Mutating a nanobody against a ribonuclease P protein

The target is the ribonuclease P protein component from Xylella fastidiosa: MNSCKRFPRSARICLPSEYYVAFEQGRRYSSVLLRLHHLPTSGPVRLGLVVSRRVDIRAVNRNRIKRALREVMRQIAYKLVPGDYVVVVRQTAKDVSNAELSVALLSLLRRIGALPLASIDNAMLPFFERNCSRK

The starting nanobody, numbered sequentially along its chain: QVQLVESGGGMVQPGGSLRLSCAASGFTVSDNGMHWVRRAPGKGPEWVSTIYRKKGLKSYADSVEGRFTISRDNAKNTLYLQMNSLKPEDTALYYCAKGREDSDDPFSFYWGQGTQVTVSS

Here is the predicted structure of the unmutated complex.
């Protein structure tokens, strides 16, 4: 069966101190929806997410945003430069769709230099060439 | 049903301009994030620009920022891409795209047949 590269639970950044290190020492890029920090390391790809109540007071929507961003990272982590990635979601993301979140994150990962150019093109190809439900 | 129909492509010389249109049906353009994606010969798809549902917030790929402008006309339910200062590297099949709201898959999109832009002398 086809399988995407797995993104295990141990690949989540859990400690506040680890977030602060990424904020202070990592490279940073921002877009209208997201701010991305990347701290290169020799270790595995790890993901931290920051979705505050200022984005949306409703926990169901904050969790939707987190799930969408985790799913993007799960699918592409095997192509990423190793290290800690912290994604801070901005208030502008409150009402955007999962697809808009995915485009924003992929674009930031390319801009920060975490995805080789050929790899991001390949990652997007199946989804943009699938005419899967409305054709 | 969701349909997206791109038009306005053509052949232009370097430095020229084109305006692409994407006629949408089955949903309201202003209620959705809308995207332009292009595919150059022999290459995979490249994201070009996004206009977000709220207040016309916009974003652009580094390669087109300052030259391209994404916009929409809510009365015509139509998305536009104004392309100025065109370069041979902009030669591609241009698609408009809309993400699927009913899917947890962040890579699930509706898109049209595309419109060809060719920049050459």
């Amino acid at each position: 069966m086809n399988s995407c590269k797995r993104f295990p639970r141990s690949a989540r950044i859990c400690l506040p101190s680890e977030y602060y290190v990424a904020f202070e020492q990592g490279r940073r890029y921002s877009s209208v929806l997201l701010r991305l920090h990347h701290l290169p390391t020799s270790g595995p790809v790890r993901l931290g997410l920051v979705v505050s109540r200022r984005v949306d007071i409703r926990a169901v929507n904050r969790n939707r945003i987190k799930r969408a961003l985790r799913e993007v990272m799960r699918q592409i982590a095997y192509k990423l430069v190793p290290g800690d990635y912290v994604v801070v979601v901005r208030q502008t993301a409150k009402d955007v769709s999962n697809a808009e979140l995915s485009v924003a994150l992929l674009s930031l990962l390319r801009r920060i230099g975490a995805l080789p150019l050929a790899s991001i093109d390949n990652a997007m190809l199946p989804f943009f060439e699938r005419n899967c439900s409305r054709k | 049903q969701v349909q997206l129909v791109e038009s306005g492509g053509g052949m232009v010389q370097p430095g020229g301009s084109l305006r692409l249109s994407c006629a949408a049906s089955g949903f309201t353009v202003s209620d959705n994030g809308m995207h332009w994606v292009r595919r150059a010969p022999g290459k995979g798809p490249e994201w070009v620009s996004t206009i977000y549902r709220k207040k016309g917030l916009k974003s652009y790929a580094d390669s087109v920022e300052g030259r391209f402008t994404i916009s929409r006309d809510n009365a015509k339910n139509t998305l536009y891409l104004q392309m100025n200062s065109l370069k041979p590297e902009d030669t591609a099949l241009y698609y408009c795209a809309k993400g699927r709201e009913d899917s947890d898959d962040p890579f699930s999109f509706y898109w049209g047949q595309g419109t060809q832009v060719t920049v050459s002398s």

All structures and outcomes here are computed rather than measured, with each effect drawn from a comparison of predicted interfaces.

Q: For the nanobody variant D105→N, F107→L and S108→Y, all in CDR3, in which direction does binding change, if any?

A: Predicted binding improves, and this variant becomes the baseline. Position 105 trades a salt bridge with target R130 for a hydrogen bond to target Q75, a natural partner for a neutral amide. L107 keeps the phenylalanine's contacts with target V72, Q75 and L106, while Y108 finds no steady partner. The new hydrogen bond may help, but no mutation is tested alone.

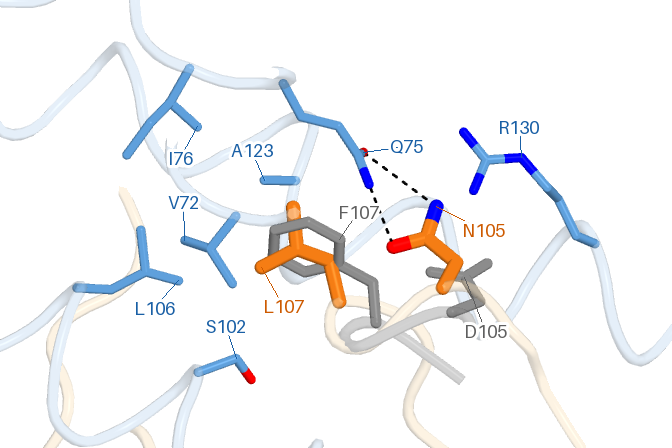
F107→L and D105→N, with old side chains gray, new ones orange, and target residues including V72, Q75, L106 and R130 blue. The close-ups each come from a single predicted structure, whose polar contacts are dashed; the text counts only contacts that most of the models share.

Q: How would K58→W, G99→V and Y108→F change engagement with the target?

A: Modelled engagement is about the same, so the baseline stays. In CDR2, W58 only grazes target V32, as the lysine does. In CDR3, V99 rests more fully against target A99, and F108 meets target P126, F127 and R130. Losses elsewhere, including binder H35's contact with target E100, may offset the added packing.

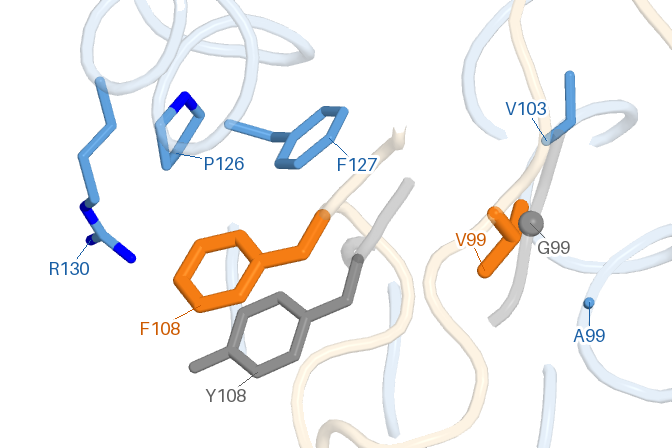
Y108→F and G99→V with target A99, V103, P126, F127 and R130.

Q: Do H35→N, Y52→K and P106→H weaken the interaction?

A: Yes, the predicted interaction is far weaker, and the variant is dropped. In the baseline, H35 in CDR1 lies against target E100 and V103, and Y52 in CDR2 against target V32, L33 and E100. P106 in CDR3 meets target E71, V72 and N98. The variant cannot be placed reliably, plausibly because packing in all three loops is disturbed at once.

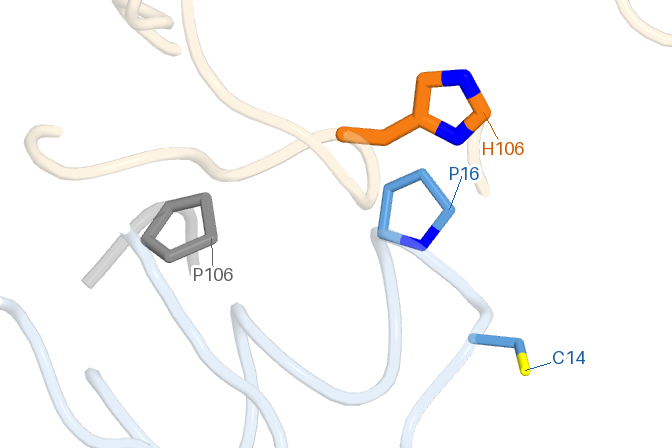
P106→H, with the old binder overlaid on the new pose and target C14 and P16 drawn.

Q: Which way, if at all, do N105→S and Y108→S move binding?

A: Computed binding deteriorates, and neither mutation is kept. S105 only brushes target Q75, perhaps being too short for the asparagine's hydrogen bond. Position 108 goes from no steady contact to a faint one with target E129, so the lost bond seems the likelier cause.

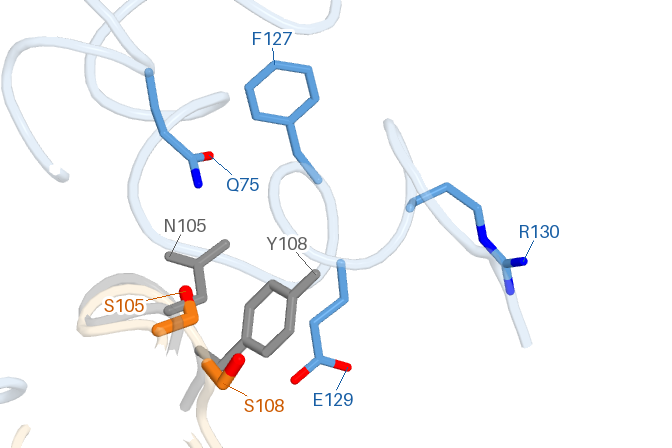
Y108→S and N105→S with target Q75, F127, E129 and R130.

Q: What would H35→M and T50→M do to engagement?

A: They weaken predicted engagement, so the baseline stands. M35 keeps target V103 but exchanges target E100 for F128. In CDR2, M50 lies against target E100 and V103, where threonine only skims V103. Binder N105 also loses its bond to target Q75, suggesting that fitting in two long side chains disturbs CDR3.

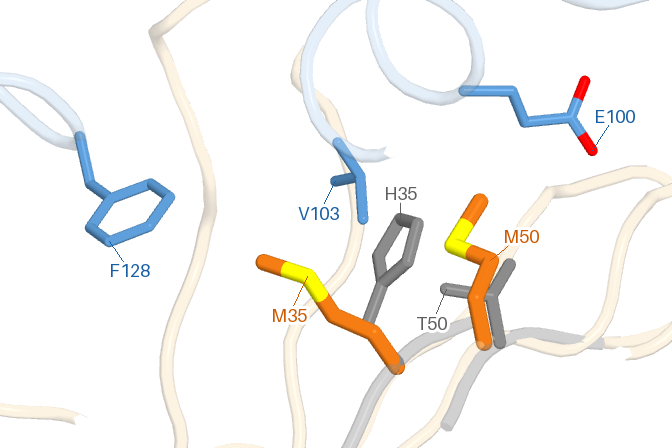
H35→M and T50→M with target E100, V103 and F128.

Q: Is the interaction weakened by R53→W and Y110→M?

A: Yes, it is predicted to weaken, and both are discarded. In CDR2, W53 preserves the arginine's hydrogen bonds with target D95 and E100 and adds packing against D95. In CDR3, Y110's contact with target N131 gives way to a glancing one between methionine and target F128. The pose shifts and framework W111 leaves target F127, so the cause is hard to locate.

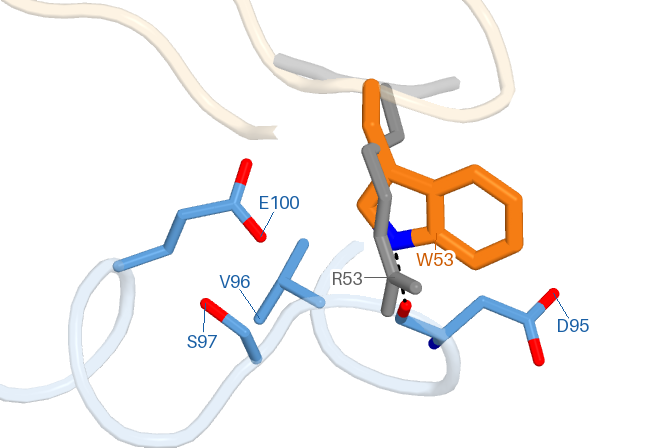
R53→W with target D95, V96, S97 and E100.

Q: For N105→S with L107→F, what is the direction of any change in binding?

A: Modelled binding deteriorates, leaving the baseline in place. Serine again gives up the hydrogen bond to target Q75. In a shifted pose, F107 leaves target L106, reaches target E71 and P126, and forms a backbone hydrogen bond with target F127. These additions apparently do not repay the losses.

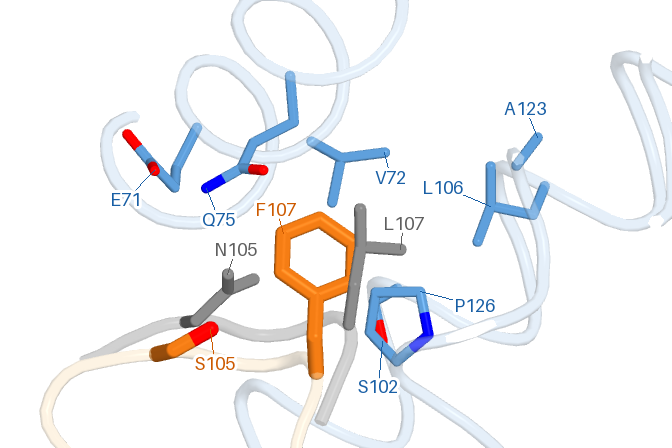
L107→F and N105→S with target residues including E71, V72, Q75, L106 and P126.

Q: How would Y52→G, R53→Y and F109→V alter engagement?

A: They greatly weaken predicted engagement and are not kept. Glycine removes the ring covering target V32, L33 and E100, and tyrosine replaces the arginine bonded to the backbone of target D95. Valine shrinks the CDR3 side chain resting on target A99 and V103. No trustworthy placement emerges, so lost aromatic packing is only a likely explanation.

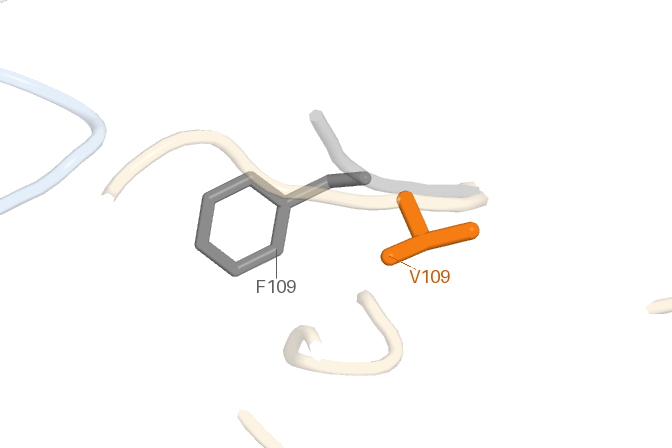
F109→V, with the old binder overlaid on the new pose and no target residue near enough to draw.

Q: Do R100→K, L107→F and Y108→S, all in CDR3, weaken the interaction?

A: Yes, the computed interaction weakens, and the baseline holds. R100 has no steady partner, whereas K100 brings its positive charge near target R130, which may repel it. F107 exchanges target V72 for I76 and P126, possibly fitting less well than leucine. The variant falls behind despite a new hydrogen bond from S108 to target R130.

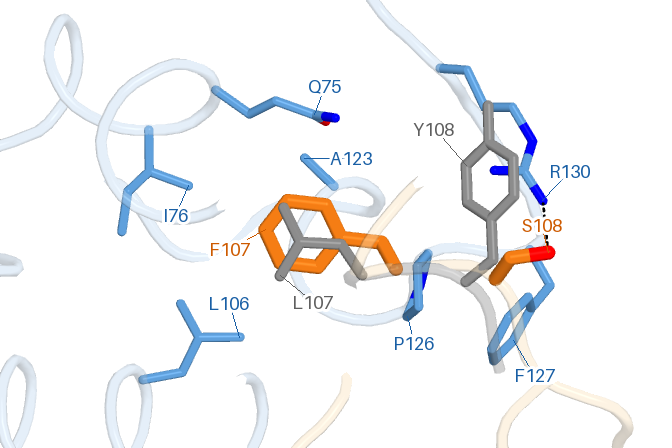
L107→F and Y108→S with target residues including Q75, I76, L106, P126 and R130.

Q: In which direction, if any, do K55→G and E101→D take binding?

A: Predicted binding deteriorates slightly, and neither is retained. Position 55 in CDR2 has no lasting contact either way, and position 101 in CDR3 just grazes target S97 with either acid. The pose shifts and binder H35 loses target E100, but the mutated residues' own contacts do not explain the result.

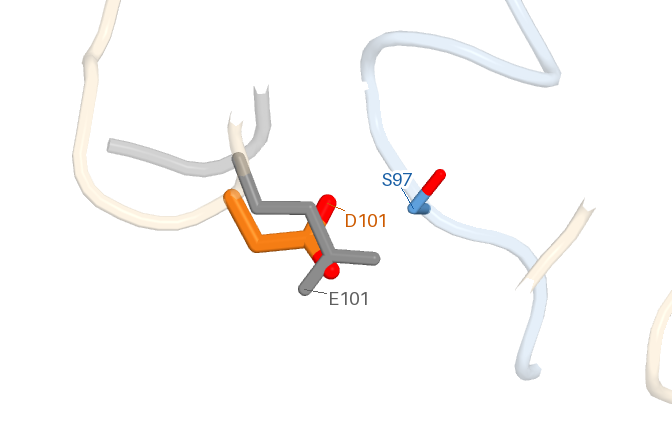
E101→D with target S97.

Q: How would engagement respond to N32→R and R100→Q?

A: Modelled engagement strengthens slightly, making this the baseline. Position 32 in CDR1 only brushes target E100, before and after. The neutral Q100 lightly touches target R130 and R134, neighbours it may tolerate better than arginine would. Framework V37 and P45 also gain contact with target F128, so the source of the small gain is uncertain.

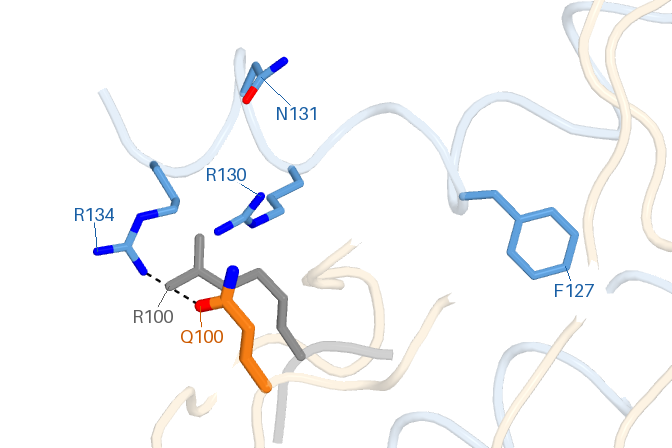
R100→Q with target F127, R130, N131 and R134.

Q: Does pairing R32→N with Y108→S weaken the interaction?

A: No, the predicted interaction is essentially unaffected, though the pose shifts, and the baseline keeps R32 and Y108. Position 32 still skims target E100, while position 108 swaps a faint contact with target R134 for faint ones with target P126 and E129. Neither side chain appears to carry much of the interface.

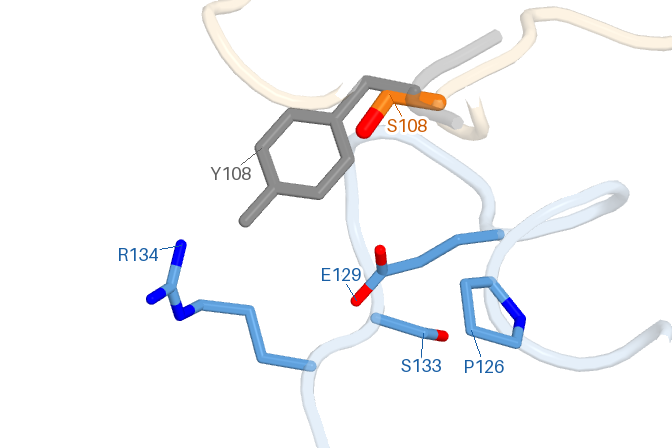
Y108→S with target P126, E129, S133 and R134.

Q: For the H35→I and Q100→Y variant, which way does binding go, if it moves?

A: Computed binding deteriorates, and the variant is set aside. Y100 settles against target R134, which glutamine only grazes, while I35 keeps target V103 but loses E100. As with methionine, a nonpolar side chain may suit that acid less well than histidine does, though position 35 never changes alone.

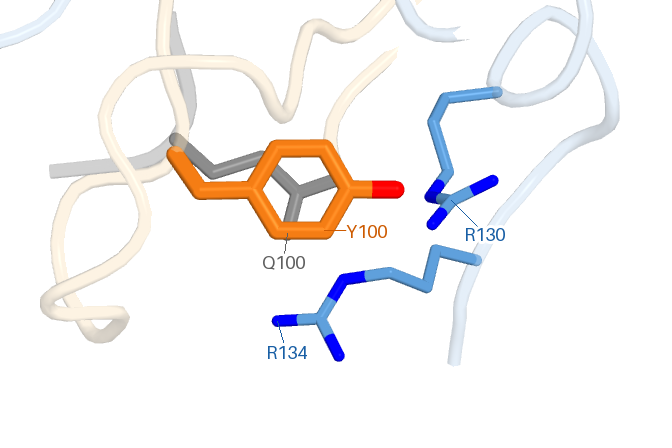
Q100→Y with target R130 and R134.

Q: How would D31→K and D104→G change engagement?

A: They strengthen predicted engagement and join the baseline. Neither position 31 in CDR1 nor 104 in CDR3 touches the target steadily, before or after, and elsewhere contacts are only lost, including binder V37's with target F128. Contacts therefore do not explain the gain. Removing negative charge or giving CDR3 more flexibility might contribute.

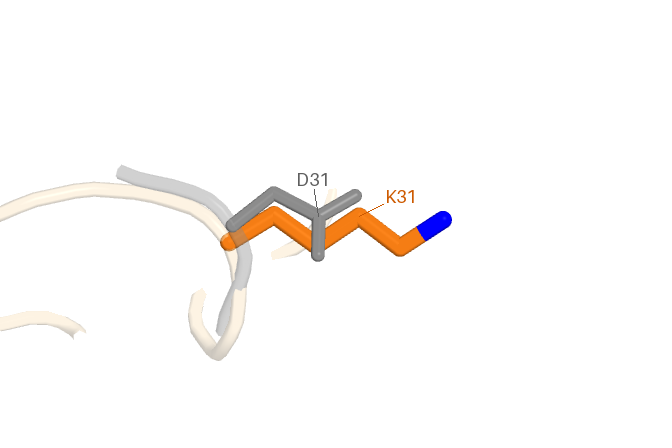
D31→K, with no target residue near enough to draw.

The best design overall carries D31→K, N32→R, R100→Q, D104→G, D105→N, F107→L and S108→Y. It is predicted to bind far better than the start, with moderate confidence in its modelled interface.

Its sequence is: QVQLVESGGGMVQPGGSLRLSCAASGFTVSKRGMHWVRRAPGKGPEWVSTIYRKKGLKSYADSVEGRFTISRDNAKNTLYLQMNSLKPEDTALYYCAKGQEDSGNPLYFYWGQGTQVTVSS

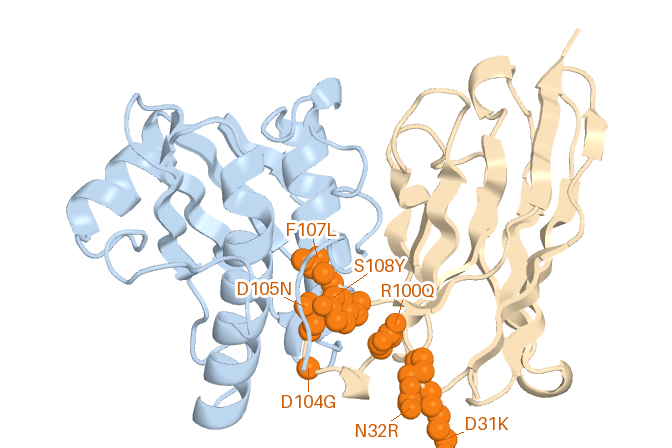
The whole final complex, with the target pale blue, the binder pale orange, and side chains that differ from the start as orange spheres.

The predictions favor a binder that covers the target helix bearing A99, E100, V103 and S107 with rings, supplied here by H35, W47, Y52 and F109. Binder Y52 also reaches target V32 and L33, while the backbones of binder G33 and P106 hydrogen-bond to target E100 and S102, respectively. In CDR3, the favored combination is an amide at 105 for target Q75, proline at 106, and leucine at 107 for target V72 and L106. In the framework, acidic E46 and D62 pair with target R110 and R111, and nonpolar P45 and W111 meet the target loop at M124, L125 and F127.

The predictions disfavor variants that replace binder H35, strip the rings from 52 and 109, shorten 105 to serine, enlarge 107 to phenylalanine, or put lysine at 100 near target R130. Each of these lessons comes from mutations made in combination, so each remains an inference.